The target is a DUF1508 domain-containing protein from Flavobacteriaceae.

Target sequence: MALFKIFVDKKGLYHFLLKSDSKHIVFISVGFSTKTNCLKHIQTVKRNSVNDQAYSRLKSNYGNPYFKFRKIRTDETIGISELFLNRSVMERKIQEIKQSAVHAHIDKLTYTI

Starting nanobody, numbered sequentially along the chain: EVQLVESGGGVVQPGGSLRLSCAASGFTISILRLYWYRQAAGIERELIASITSDGETEYVDSVKGRFTISRDNSENTMYLQMNSLRAEDTGLYYCTAHPGQIPLLGLGDGDDYWGQGTLVTVSS

Backbone model:
Amino acid sequence: MALFKIFVDKKGLYHFLLKSDSKHIVFISVGFSTKTNCLKHIQTVKRNSVNDQAYSRLKSNYGNPYFKFRKIRTDETIGISELFLNRSVMERKIQEIKQSAVHAHIDKLTYTI
Amino acid sequence: EVQLVESGGGVVQPGGSLRLSCAASGFTISILRLYWYRQAAGIERELIASITSDGETEYVDSVKGRFTISRDNSENTMYLQMNSLRAEDTGLYYCTAHPGQIPLLGLGDGDDYWGQGTLVTVSS
Repeated sequence: MALFKIFVDKKGLYHFLLKSDSKHIVFISVGFSTKTNCLKHIQTVKRNSVNDQAYSRLKSNYGNPYFKFRKIRTDETIGISELFLNRSVMERKIQEIKQSAVHAHIDKLTYTI
Repeated sequence: EVQLVESGGGVVQPGGSLRLSCAASGFTISILRLYWYRQAAGIERELIASITSDGETEYVDSVKGRFTISRDNSENTMYLQMNSLRAEDTGLYYCTAHPGQIPLLGLGDGDDYWGQGTLVTVSS
């Protein structure tokens, strides 16, 4: 079962991370100034996770694929994924997210890292 | 300052073993997937292994069964155990996290976070 968790960085900004099947941290969000706004963006991800247009597919400087999760209308980045070994691995993970994120549990506790 | 420092390289004969370490400072590795890359002379760095925050591993075919990646979040360190080494494993070995994710955590700019690497030489 997919899981969202919330944490605070050293600058005091709130982030969420998405764990696929409650194990892998697939992507980490940008920072938000308030927890309320962080939670609103978790809901945006849940609602838009099924839409392929939300996933912007990119390659690192050394050719490894990753994606950004974006607001479709504005192209604003919500989060950045891990690097994947190859495109097939990335696309399988995207399909997993599309099937699971809408029903993901939200752990509303705030963690520090 | 964010740093990743590789160590443990050396000269070994074919069939030998080495254990590489990757010590992180300036950030915690606990939530990040970590990666080993290698660079042979005259070619670009290639991803050879990665490990998730919870310890699941992936390897390229050329190292499967010979290399084992591991991590110790309490020591903020990742490792690469290299067994059955071959001449083609010679090169500089680097560890990294995804540079796009490190700035999101407020730890620095968006530049790649590469150390100097650790040299592995496999020669008879």

All structures and binding effects here are predicted rather than measured, and could be mistaken.

## Mutant 1: I31N

The edit I31N, in the binder's CDR1, sharply lowers predicted affinity relative to the starting design, our first reference. Isoleucine sits against a hydrophobic cluster of target residues: F7, I25, I28 and I113. Asparagine only grazes I25 and a few polar target residues, so it probably leaves the cluster poorly covered. We keep I31.

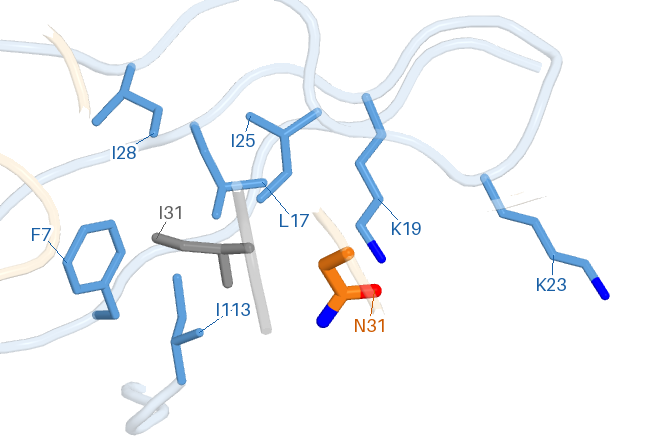
I31N near target F7, I25, I28 and I113, with the old side chain gray, the new one orange and target residues blue. Dashes in these pictures mark polar contacts in a single prediction; only those that persist from model to model count as bonds in the text.

## Mutant 2: Q101F

Q101F, in CDR3, makes for an essentially unchanged binder in the prediction. Glutamine hydrogen-bonds to the backbone of target I80 and S81. A phenylalanine side chain cannot do that, and in a shifted pose it lies against target F7, I25, I28 and I113. The new packing may offset the lost bonds, but with no net gain the reference keeps Q101.

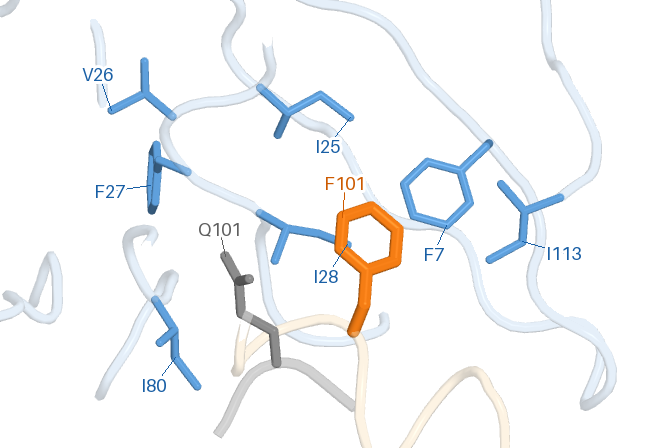
Q101F with target F7, I25, I28, I80 and I113.

## Mutant 3: T52L

Versus the reference, the CDR2 mutant T52L is predicted to be the weaker binder. Both side chains rest on target H24, but with leucine present, binder I31 loses touch with target I25. The extra bulk may nudge the neighboring loop out of position. The edit is dropped.

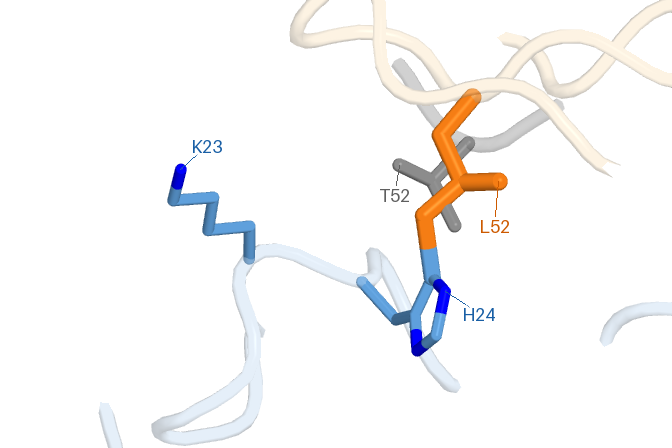
T52L beside target K23 and H24.

## Mutant 4: R33L and D54A

With R33L in CDR1 and D54A in CDR2, the modelled complex is much looser than the reference. Leucine still touches target E82 but cannot replace arginine's salt bridge to it, while alanine preserves aspartate's contact with target K23. The missing charge pair is the likeliest cause, although this mutant cannot separate the two edits. Neither is kept.

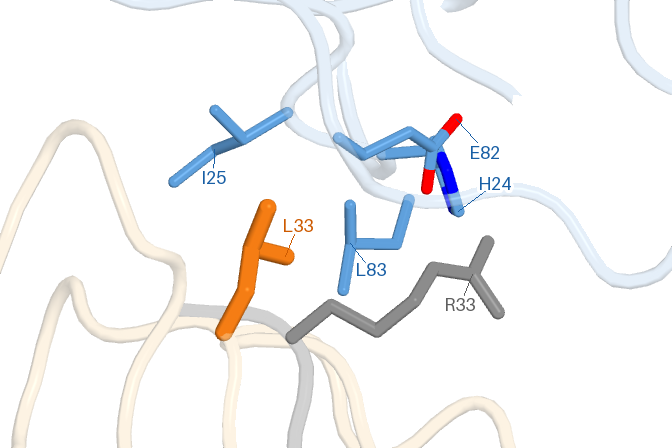
R33L with target H24, I25, E82 and L83.

## Mutant 5: G26S and Y35N

Predicted affinity declines from the reference with the CDR1 edits G26S and Y35N. Position 26 only brushes target K10 either way. Tyrosine 35, however, lies against target L83 and hydrogen-bonds to its backbone, whereas the shorter asparagine hardly reaches it. That points to Y35N without proving it responsible, and both edits are dropped.

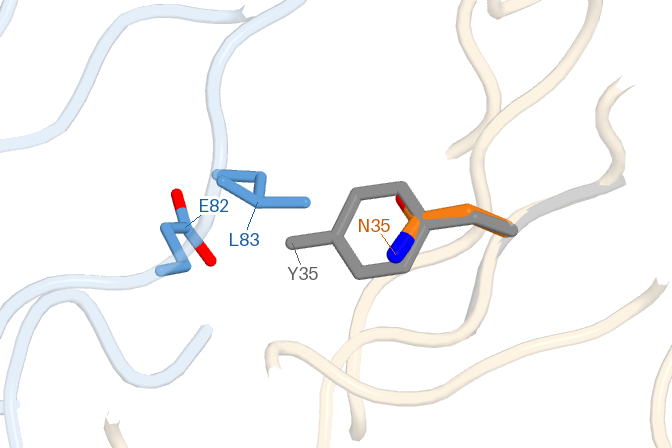
Y35N beside target E82 and L83.

## Mutant 6: T52S

After T52S in CDR2, predicted binding moves upward. Serine keeps threonine's hydroxyl, lacks its methyl group and still rests on target H24, so the contacts do not explain the gain. Taken with T52L, the result suggests that this spot prefers a small side chain. This mutant becomes the reference.

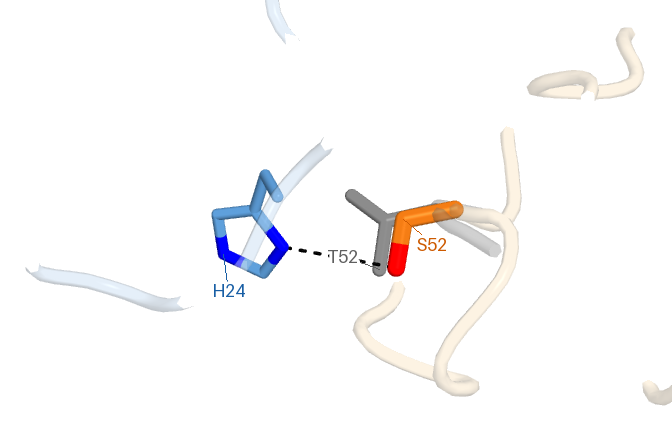
T52S beside target H24.

## Mutant 7: T28I

T28I, in CDR1, leaves predicted affinity about level. Threonine and isoleucine both lean on I113, the last residue of the target sequence. Making this contact more hydrophobic apparently adds little, and the reference keeps T28.

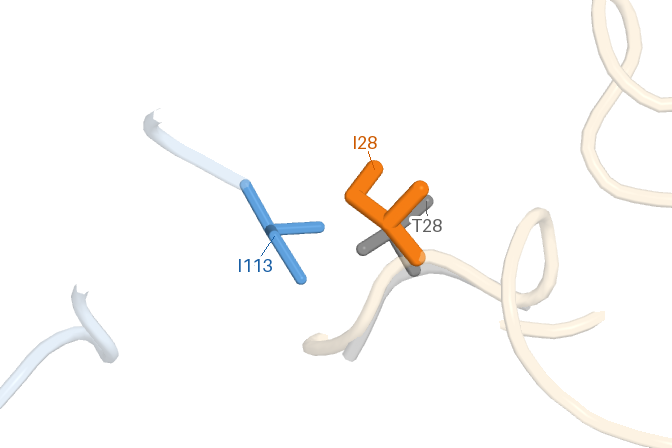
T28I beside target I113.

## Mutant 8: Y35R

Y35R, in CDR1, is predicted to make a far worse binder. The edit removes the tyrosine that packs against and hydrogen-bonds to target L83. A flexible, charged arginine may be a poor substitute next to a leucine, but the mutant cannot be placed reliably on the target, so its contacts are unknown. Y35 stays.

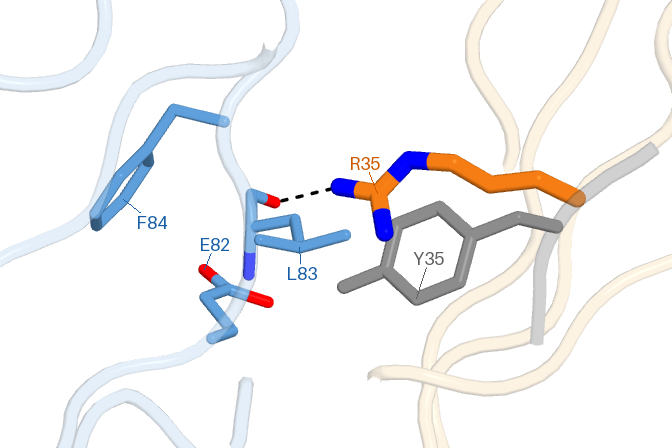
Y35R with target E82, L83 and F84.

## Mutant 9: R33Q

Compared with the reference, the CDR1 mutant R33Q is expected to bind far more weakly. Glutamine still touches target E82 and forms hydrogen bonds to it and to target H24, yet the salt bridge is gone. This single edit supports what R33L hinted at: position 33 seems to need its positive charge, which neutral hydrogen bonds do not replace. We keep R33.

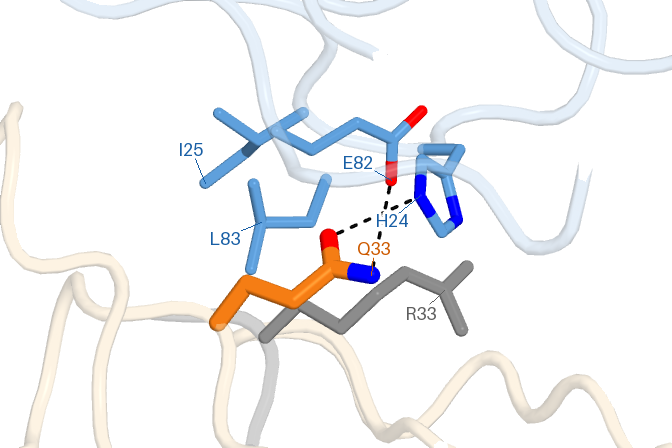
R33Q with target H24, I25, E82 and L83.

## Mutant 10: Y35M

The complex bearing Y35M in CDR1 is predicted to be much looser than the reference. Methionine preserves packing against target L83 but loses the hydrogen bond to its backbone. Binder R33 and L47 also lose their packing against target E82 and L85, respectively. Hydrophobic contact alone appears insufficient here, and the edit is dropped.

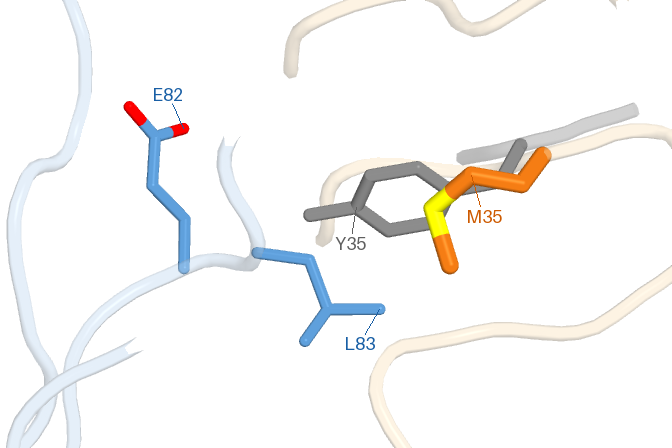
Y35M beside target E82 and L83.

## Mutant 11: D111Q

With D111Q in CDR3, computed affinity shows no real departure from the reference. Neither side chain makes lasting contact with the target, which is probably why removing this charge matters so little. The reference keeps D111.

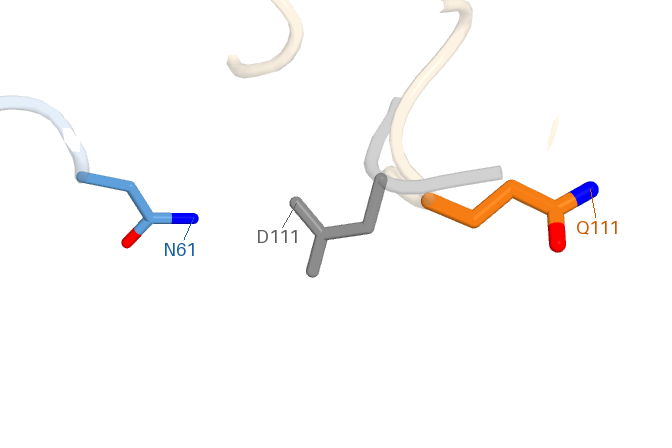
D111Q with target N61.

## Mutant 12: Y35A

Modelled binding falls steeply after Y35A in CDR1. Alanine loses both the packing and the hydrogen bond at target L83. Together, the substitutions tried here suggest that tyrosine does two jobs: its ring covers the leucine while holding a hydroxyl within reach of the backbone. Y35 is retained.

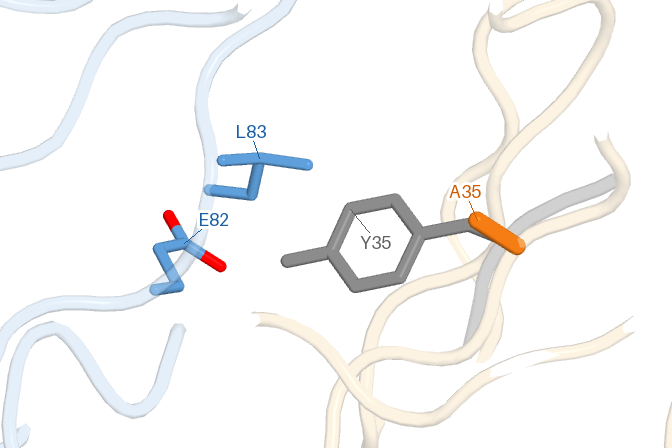
Y35A with target E82 and L83.

## Mutant 13: S30Y and I31L

The CDR1 edits S30Y and I31L send predicted affinity far down. Serine 30 has no stable contact, and tyrosine merely skims target T112 and I113. At position 31, leucine holds on to target I25 and I113 but loses F7 and I28. Leucine is about as hydrophobic as isoleucine, so the branching of the side chain may matter, though S30Y could share the blame. Neither is carried forward.

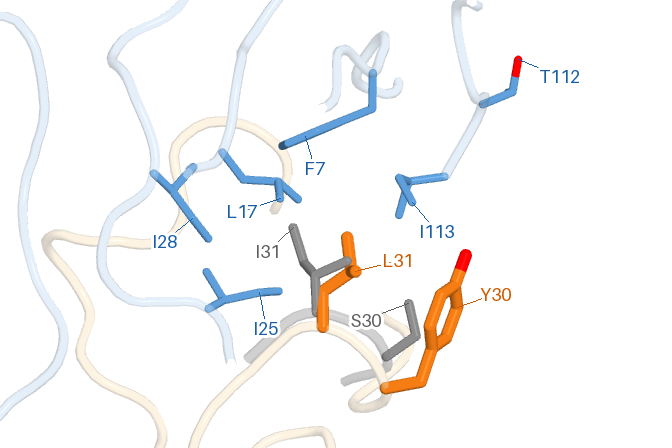
I31L and S30Y with target F7, I25, I28, T112 and I113.

## Mutant 14: D54R

D54R, in CDR2, makes for a worse binder in the prediction. Aspartate sits lightly against the target loop of S22, K23 and H24, while arginine brings a positive charge close to target K5 and K19. Repulsion is a plausible cause, since charges can act on each other without close packing. We keep D54.

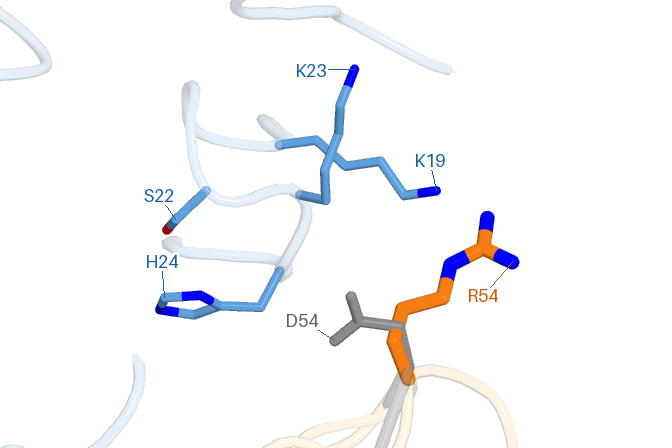
D54R with target K19, S22, K23 and H24.

## Mutant 15: E56Q and P103I

Versus the reference, the mutant with E56Q in CDR2 and P103I in CDR3 is predicted to be the stronger binder. Position 56 trades a hydrogen bond to target H24 for a glancing touch, and position 103 has no persistent contact before or after. These contacts do not account for the gain, and neither edit can be credited alone. Both join T52S in the new reference.

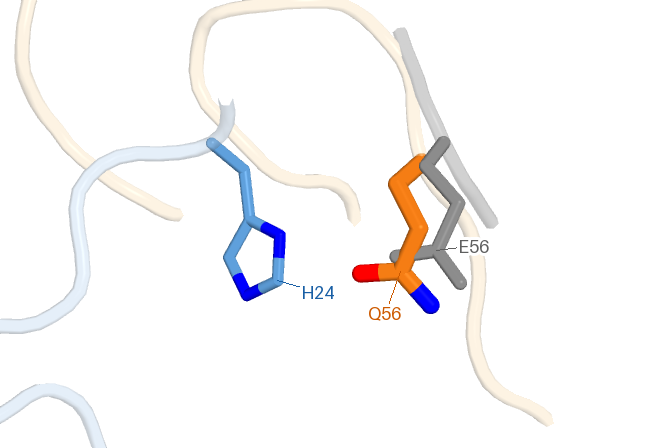
E56Q beside target H24.

## Mutant 16: I31Y

With I31Y in CDR1, the complex is expected to be much looser. In the current reference, isoleucine touches target F7, I25 and I113, whereas tyrosine retains only I113. Its large ring apparently fits the cluster poorly, reinforcing the idea that shape matters at this position. I31 stays.

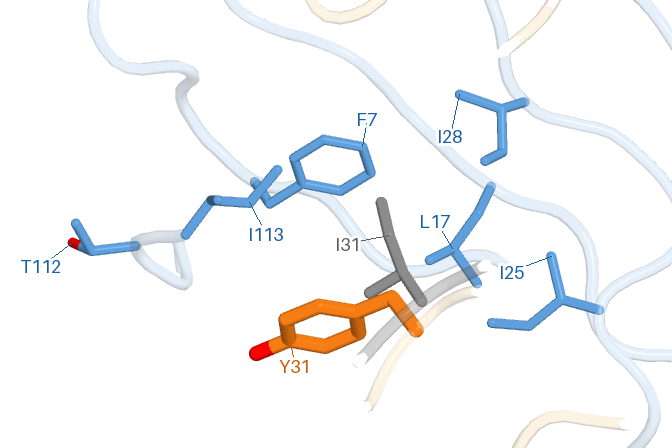
I31Y with target F7, I25, I28 and I113.

## Mutant 17: I102L

Predicted affinity improves on the reference with I102L in CDR3. Neither side chain engages the target steadily, but other contacts appear: binder Q101 packs against target I80 and S81, and framework W114 hydrogen-bonds to target Y62. The benefit may therefore be indirect, through the way CDR3 settles. This mutant becomes the reference.

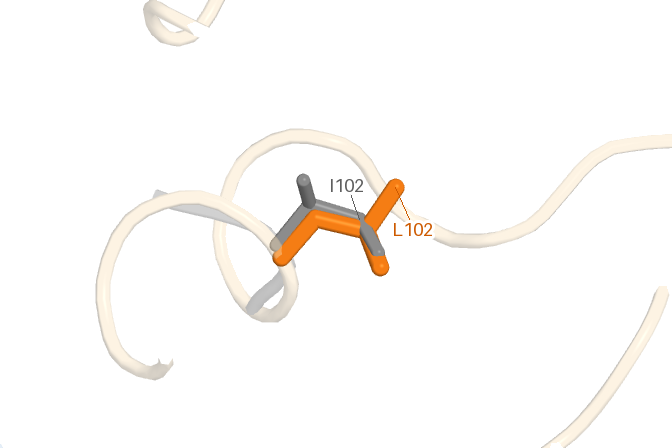
I102L, with no target residue near enough to be drawn.

## Mutant 18: Q101F

When the CDR3 edit Q101F is made on this reference, predicted binding drops sharply. Glutamine's packing and backbone hydrogen bonds at target I80 and S81 give way to ring contacts with target F7, I28 and I113. Meanwhile, binder I31 loses target F7 and I28, and binder T28 loses target I113, so the ring seems to take over surface that CDR1 already covers.

The same edit is neutral in the starting design. Glutamine may now be better seated and so more costly to replace, a reminder that an edit's effect depends on its background. We keep Q101.

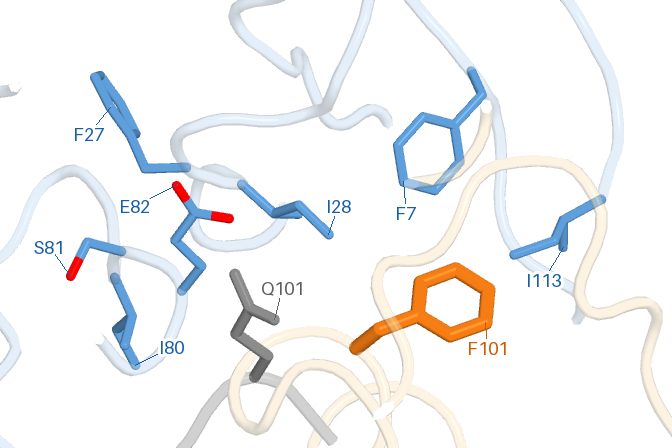
Q101F with target F7, I28, I80, S81 and I113.

## What the predictions favor

The best design overall carries T52S, E56Q, I102L and P103I. It is predicted to bind far better than the start, and its interface is modelled with confidence.

Final sequence: EVQLVESGGGVVQPGGSLRLSCAASGFTISILRLYWYRQAAGIERELIASISSDGQTEYVDSVKGRFTISRDNSENTMYLQMNSLRAEDTGLYYCTAHPGQLILLGLGDGDDYWGQGTLVTVSS

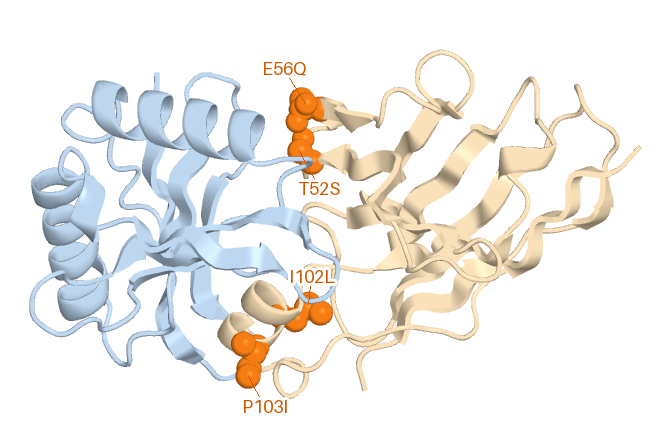
The whole final complex, with the target pale blue, the binder pale orange and the side chains that differ from the start as orange spheres.

The predictions favor a binder built on four anchors. Isoleucine at 31 fits the target's hydrophobic cluster of F7, I25, I28 and I113. Arginine at 33 supplies a positive partner for target E82. Tyrosine at 35 both covers target L83 and hydrogen-bonds to its backbone, and glutamine at 101 bonds to the backbone of the target strand at I80 and S81.

Other modelled contacts surround these, though no edit tests their importance. Framework Y37, R45, L47 and W114 meet the target patch of Y62, N64 and L85. In CDR3, H98 lies against target Y66 and L83, L104 and L105 cover target V30, I80 and F7, and D112 hydrogen-bonds to target N61.

Around the anchors, the predictions favor a small serine at binder position 52, leucine at 102, and Q56 together with I103. They argue against extra bulk at 52, a positive charge at 54 near the target's lysines, a neutral residue at 33, a polar or differently shaped side chain at 31, and giving up the backbone hydrogen bonds made by 35 or 101 for hydrophobic contact alone.